A binder for this site has to grip a mostly helical surface crowded with acidic and basic side chains, where exposed hydrophobic residues are scarce. The target is a PadR-like family transcriptional regulator from Heyndrickxia coagulans, and the binder is an antibody Fv. All structures and binding outcomes here come from prediction, and none from measurement.

Target sequence: MLYKDIFALKVYFIQYIPEEKILPLFQDQLDQREQKLSELKSRYQLIFAQREEKMGLVADELGHYLVLTKAISREESYVDWLKKSIRFIRQKR

Starting design: VH: QVQLQESGAEVMKPGASVKISCKATGYLLEVLNLEWVKQRPGHGLEWIGEIDPSKGEAYYNEKFKGKATFTADTSSNTAYMQLSSLTSEDSAVYYCARLQSNRNYWGQGTTLTVSS VL: DIELTQSPATLSVTPGDSVSLSCRASQSIGGHLHWYQQKSHESPRLLIKYASDLLSGIPSRFSGSGSGTDFTLSINSVETEDFGMYFCQQIYNNYITFGGGTKLEIK

Modelled complex:
Amino acid sequence: MLYKDIFALKVYFIQYIPEEKILPLFQDQLDQREQKLSELKSRYQLIFAQREEKMGLVADELGHYLVLTKAISREESYVDWLKKSIRFIRQKR
Amino acid sequence: QVQLQESGAEVMKPGASVKISCKATGYLLEVLNLEWVKQRPGHGLEWIGEIDPSKGEAYYNEKFKGKATFTADTSSNTAYMQLSSLTSEDSAVYYCARLQSNRNYWGQGTTLTVSS
Amino acid sequence: DIELTQSPATLSVTPGDSVSLSCRASQSIGGHLHWYQQKSHESPRLLIKYASDLLSGIPSRFSGSGSGTDFTLSINSVETEDFGMYFCQQIYNNYITFGGGTKLEIK
């Protein structure tokens, strides 16, 4: 996974990043993940939230539902980890 | 394209409570941490605290613990700050804002006047 | 907690002058200082992040410098649209602090 995620690679070598550049690095990634998550959740709201209480999911809708909810779950975890990491980095010594 | 729209000006009596709203458009509130800021003439800007709506977690400046309470309603894409036991010291403009990124956004401000 | 002290409190200038606004932190904050502009009857606007990084859309006459405890916002050749309040802001131990502000006004 390190070689497929440029951000994770940068974090793995954090000792080579100037101290003052660490927070900007994390904040830039958080901004990107928040935007992606907002887009995914808005798509979920448009496609599924208004329908699910009155109708069951048919087979092709089920596939889209599962893929979209997996993507949302992945981005939620990433955003949460980034927020926690930023708070940790900002803590006093 | 994110916009933060706050509720209108309030005139309140000492001892009352007030609830200021902050509605987000162009972005889902639940993914954003929001800050609340107080501005009085002669006192500059004071950070009141922050809410993470996704987890319902609020972090307060010690000065405002017991004074301010943050909540959020993700279904209406709206954050709230309640101020309790109002005094003349609470008269100020209150902002909701996103302060911690390139996506720095501010509400238009809510003027609160506390007078007897 | 960290205090941010801005000076001067008021700076009266003529359009075309170049100015520097000071922000001093009570202890080192590295380069984690941000600058805001607030015009009359408007919300604050972020100008500079991390001491020296100018936001997109902000005129190049604005620049920031400093690290540790002493920070400067410079405006080269002030324009009439630049008059207003300027605040510095930092985050330390997850607390946000603003400076008291510098009022830039027309002489």

Numbering is sequential along each chain. Antibody residues are marked heavy or light, and unmarked residues belong to the target.

The first mutant carries light N93K in CDR-L3, where the asparagine hydrogen-bonds to the backbones of Arg90 and Lys92 and rests against Lys92. The mutation is predicted to boost binding and becomes the running best. Light Lys93 bonds instead to the backbone of Arg93, which also gains contacts with light His32 and light Tyr92. The benefit probably comes from this closer hold on the end of the target chain.

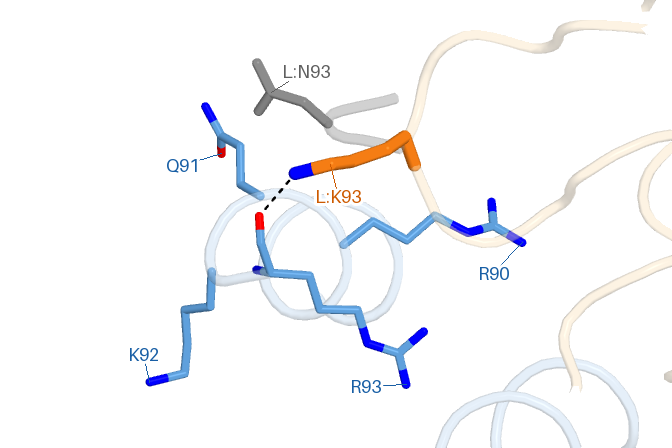
Light N93K beside Arg90, Lys92 and Arg93, with the old side chain gray, the new one orange and target residues blue. Only one of the repeated predictions is pictured each time, with dashes for its possible hydrogen bonds; the text follows the consensus of the predictions, so the two can differ.

Heavy L28F and L32I alter CDR-H1, where heavy Leu28 lies against Ser38 and Lys41, with a backbone bond to Ser38, and heavy Leu32 only grazes Glu34 and Lys83. The pair is predicted to be helpful and is carried forward. Heavy Phe28 covers Lys41 and Ser42, while heavy Ile32 remains peripheral. An aromatic ring suits the hydrocarbon stem of a lysine, although neither mutation is tested alone.

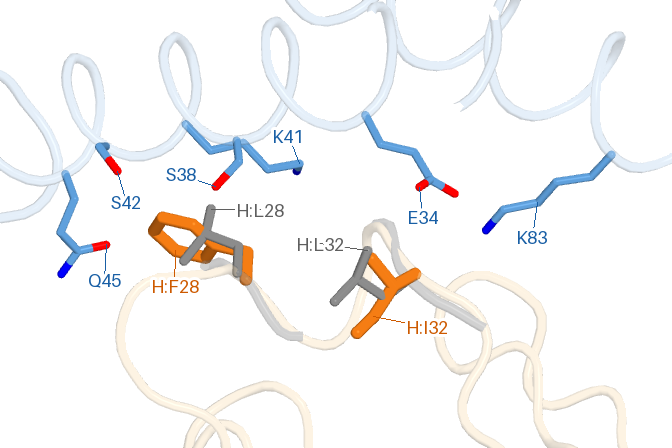
Heavy L28F and L32I near Glu34, Lys41, Ser42 and Lys83.

Light Y95P replaces a CDR-L3 tyrosine that has no stable target contact. It is predicted to diminish binding and is dropped. The proline makes no contact either, but distant heavy Tyr27 loses its hold on Glu34, Gln35 and Ser38. Proline may reshape the loop and shift the whole Fv.

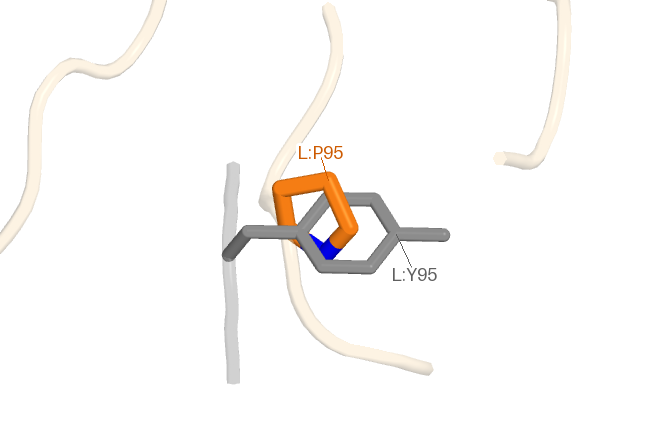
Light Y95P, with no target residue close enough to draw.

Heavy F28Y and Y59K change the ring over Lys41 and Ser42 and the CDR-H2 tyrosine lying against Arg87. Together they are predicted to be very harmful. The complex cannot be modelled reliably, so the new contacts are unknown. A lysine in place of the tyrosine could be repelled by Arg87, but the added hydroxyl at heavy 28 may also matter.

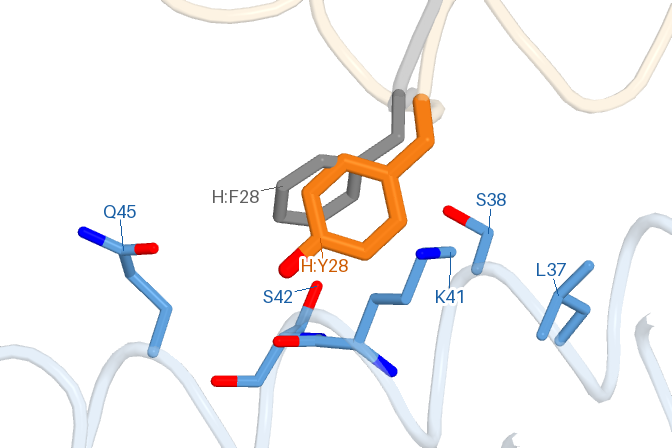
Heavy F28Y near Lys41 and Ser42, with the mutant laid onto the earlier design's pose.

Heavy Y59I and light Y92R remove the tyrosines that rest on Arg87 and Arg93, respectively. This mutant is predicted to diminish binding sharply. Heavy Ile59 hardly reaches Arg87, and light Arg92 bonds to the Arg93 backbone while light Lys93 loses its own bond there. Flat rings pair well with arginine, and these replacements probably supply that surface poorly.

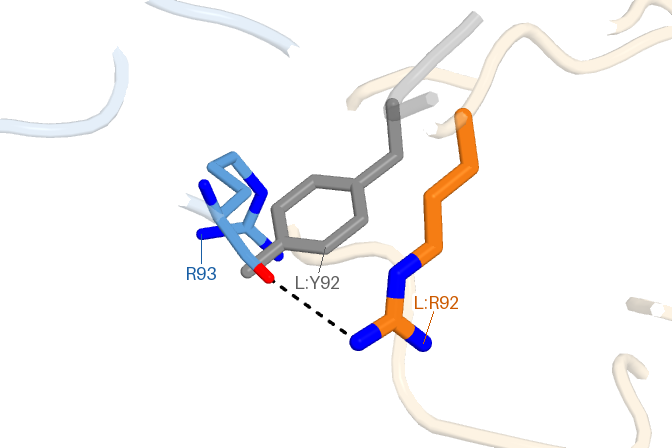
Light Y92R beside Arg93.

Heavy V31H and Q100T come next. The CDR-H1 valine touches Glu34, Leu37 and Lys41 and bonds to Lys83 through its backbone; the CDR-H3 glutamine has a backbone bond to Gln27 and a side-chain bond to Arg90. The combination is predicted to be strongly harmful. Heavy His31 adds hydrogen bonds to Glu34, Ser38 and Lys41, yet heavy Tyr27 is dislodged and heavy Thr100 loses steady contact. The new bonds may not repay crowding a polar ring into this patch, though the threonine could share the blame.

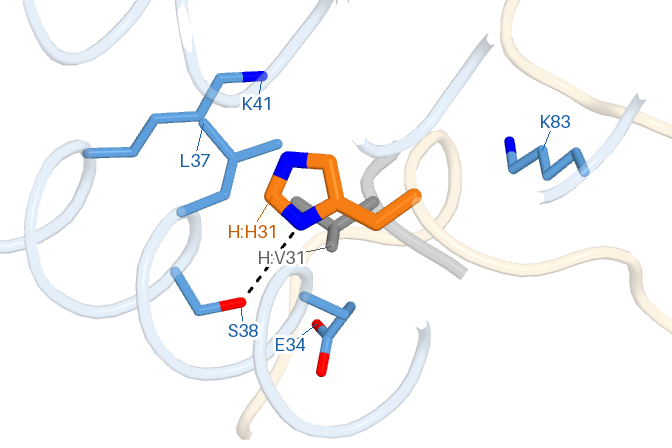
Heavy V31H among Glu34, Leu37, Ser38 and Lys41.

Light Y50D and Y92R replace the CDR-L2 tyrosine on Pro24 and the tyrosine on Arg93. The running best stands, as the pair is predicted to diminish binding. Light Asp50 scarcely meets Pro24, and light Arg92 again takes the Arg93 backbone bond from light Lys93. Both mutations trade ring packing for charge, which plausibly accounts for the loss.

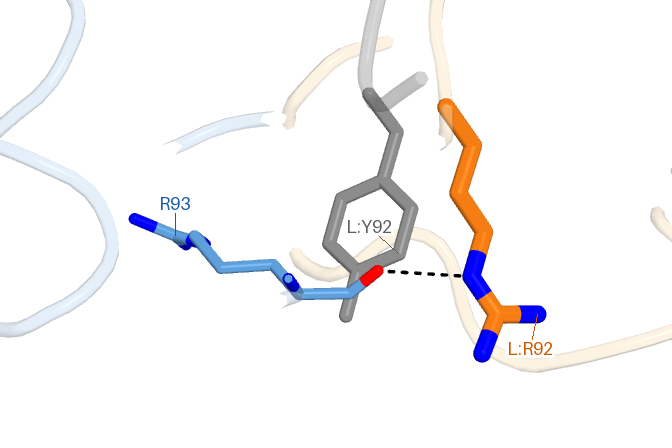
Light Y92R next to Arg93.

Heavy Y59R is combined with light N94S, whose original asparagine bonds to the Arg87 backbone and lies against Arg87 and Arg90. The two are predicted to diminish binding severely, and no dependable complex emerges. Every replacement of heavy Tyr59 has fared badly, suggesting that Arg87 needs the ring, but each came with a second mutation.

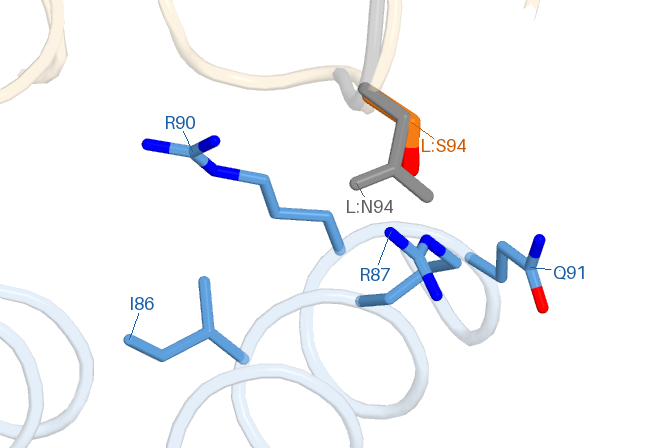
Light N94S near Arg87 and Arg90.

Heavy V31I enlarges the valine on Glu34, Leu37 and Lys41, and light G30L adds a side chain at a CDR-L1 glycine with no steady contact. This mutant is predicted to boost binding and becomes the running best. Heavy Ile31 keeps the valine's contacts and adds Ser38, while light Leu30 lies across Glu19 and Glu20. Light His32 also gains a bond to the Glu20 backbone. Extra nonpolar contact is the likely reason, with the share of each mutation unresolved.

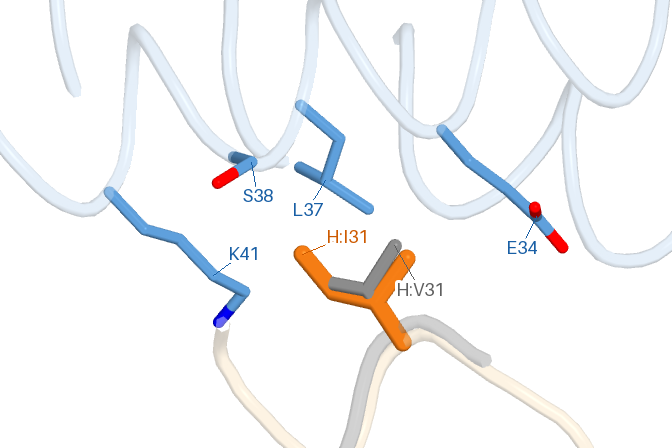
Heavy V31I among Glu34, Leu37, Ser38 and Lys41.

Heavy Q100N shortens the glutamine bonded to Gln27 and Arg90, while light G31K replaces another glycine without stable contact. The pair is predicted to leave binding about the same and is not kept. Heavy Asn100 retains only the Gln27 bond, and light Lys31 rests on Glu20 without a salt bridge. The changes may be minor or may cancel.

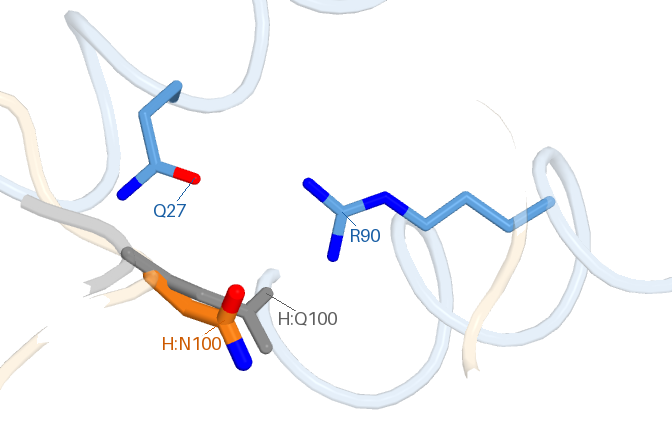
Heavy Q100N near Gln27 and Arg90.

Heavy Q100N alone isolates the change beside Gln27 and Arg90. It is predicted to be harmless, with no gain. The Arg90 bond disappears again, as does the bond from heavy Ser101 to Asp31, so neither seems essential. By comparison, light G31K appears to have added little.

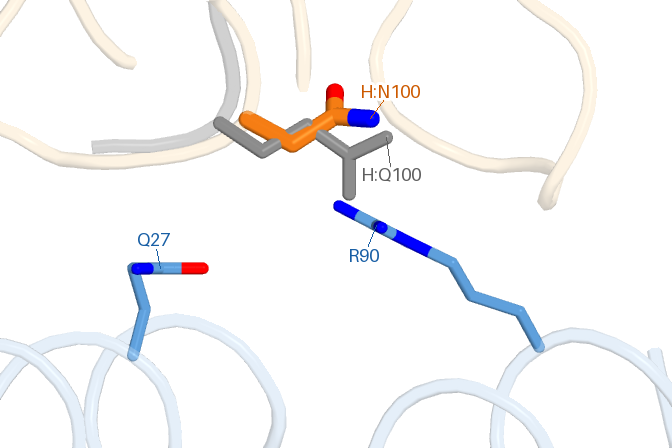
Heavy Q100N alone, with Gln27 and Arg90.

Heavy S54K lengthens a CDR-H2 serine that makes no lasting contact. Binding is predicted to be essentially unchanged. The lysine forms a salt bridge with Glu76, while heavy Asn33 stops packing against Lys83. An ion pair at the rim may barely repay the water it displaces.

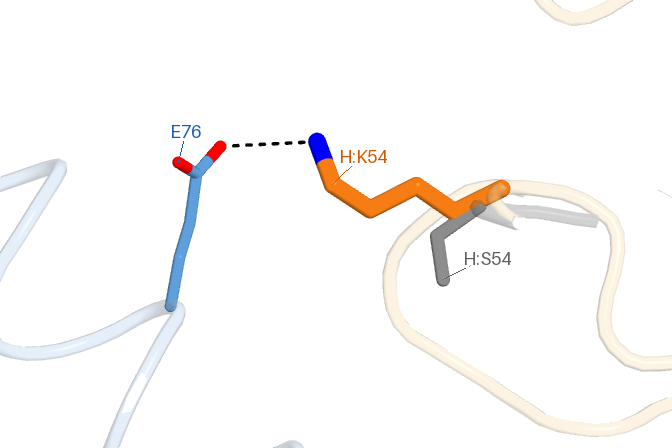
Heavy S54K beside Glu76.

Light G31K and H32L replace the noncontacting glycine and the CDR-L1 histidine that touches Leu23 and bonds to Arg93 and the Glu20 backbone. The mutant is predicted to be neutral and is set aside. Light Lys31 only brushes Glu20, and light Leu32 sits on Leu23 and Pro24. Hydrophobic packing may offset the lost hydrogen bonds.

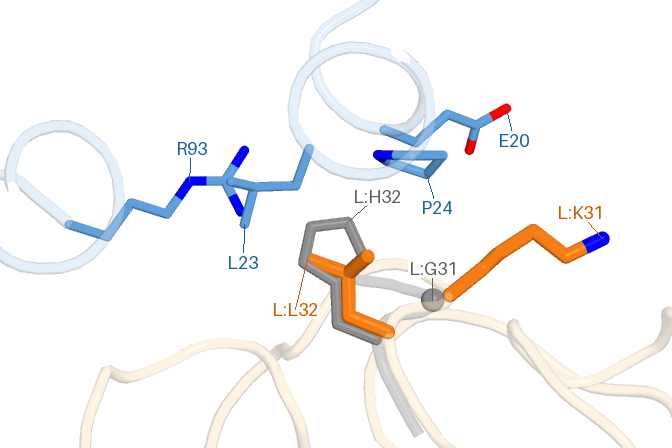
Light H32L and G31K near Glu20, Leu23, Pro24 and Arg93.

Heavy Q100N, at the residue bonded to Gln27 and Arg90, is paired with light I91V, at a CDR-L3 residue whose backbone bonds to Arg90. The pair is predicted to be harmless but no better. Light Val91 keeps that bond, as expected for a main-chain interaction. Heavy Asn100 now barely meets the target, further suggesting that its contacts contribute little.

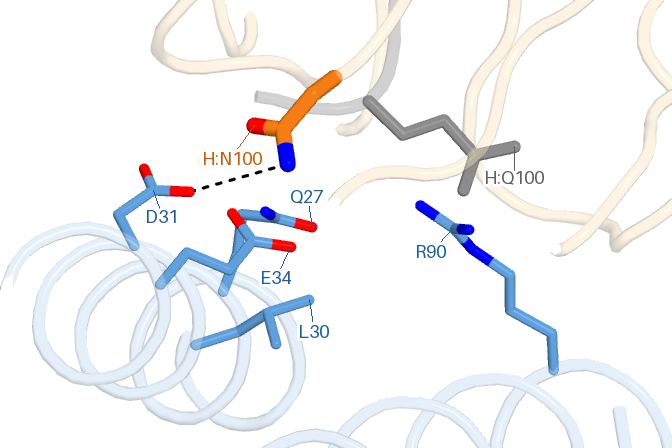
Heavy Q100N near Gln27, Asp31, Glu34 and Arg90.

Light H32L alone removes the histidine that contacts Glu20, Leu23 and Arg93. It is predicted neither to boost nor to diminish binding appreciably. The leucine again covers Leu23 and Pro24, and light Tyr92 loses its backbone bond to Arg93. Polar and nonpolar contacts seem interchangeable here.

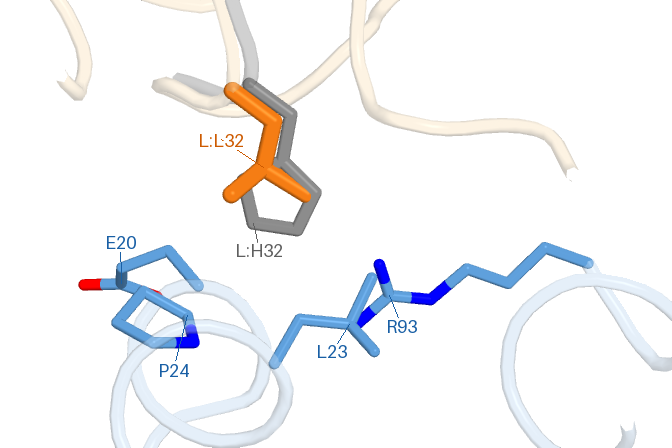
Light H32L alone, with Glu20, Leu23, Pro24 and Arg93.

Heavy F28L and I31L change the ring on Lys41 and Ser42 and the isoleucine spanning Glu34, Leu37, Ser38 and Lys41. They are predicted to be harmful. Heavy Leu28 no longer reaches Ser42, heavy Leu31 loses Ser38 and Lys41, and heavy Asn33 loses its bond to Lys83. Both replacements are still hydrophobic, so shape probably matters.

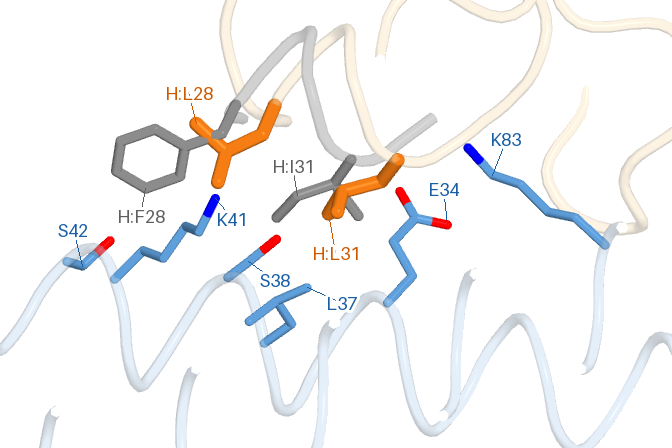
Heavy I31L and F28L near Leu37, Ser38, Lys41 and Ser42.

The best design overall carries heavy L28F, V31I and L32I with light G30L and N93K. It is predicted to bind far better than the start, with a confidently modelled interface.

Final design: VH: QVQLQESGAEVMKPGASVKISCKATGYFLEIINLEWVKQRPGHGLEWIGEIDPSKGEAYYNEKFKGKATFTADTSSNTAYMQLSSLTSEDSAVYYCARLQSNRNYWGQGTTLTVSS VL: DIELTQSPATLSVTPGDSVSLSCRASQSILGHLHWYQQKSHESPRLLIKYASDLLSGIPSRFSGSGSGTDFTLSINSVETEDFGMYFCQQIYKNYITFGGGTKLEIK

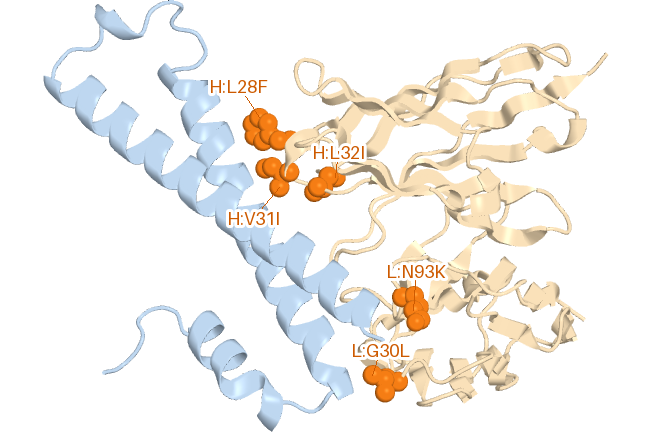
The final complex, with the target pale blue, the binder pale orange and side chains that differ from the start as orange spheres.

The predictions favor nonpolar side chains fitted against this target's charged residues: phenylalanine at heavy 28 and a beta-branched residue at heavy 31 along the Glu34 to Ser42 stretch, and leucine at light 30 over Glu19 and Glu20. They also favor keeping tyrosines at heavy 59, light 50 and light 92, against Arg87, Pro24 and Arg93. These preferences rest on paired mutations, whereas lysine at light 93 is supported on its own.

The best model retains salt bridges from heavy Glu30, Glu50, Asp52, Lys55 and Arg98 to Lys41, Arg87, Lys83, Asp80 and Glu34, respectively, though none is tested. Light 32 accepts histidine or leucine, heavy 100 accepts glutamine or asparagine, and lysines added at heavy 54 or light 31 bring no predicted gain. The predictions argue against proline at light 95, against exchanging the contacting tyrosines for charged or smaller residues, and, less directly, against histidine or leucine at heavy 31.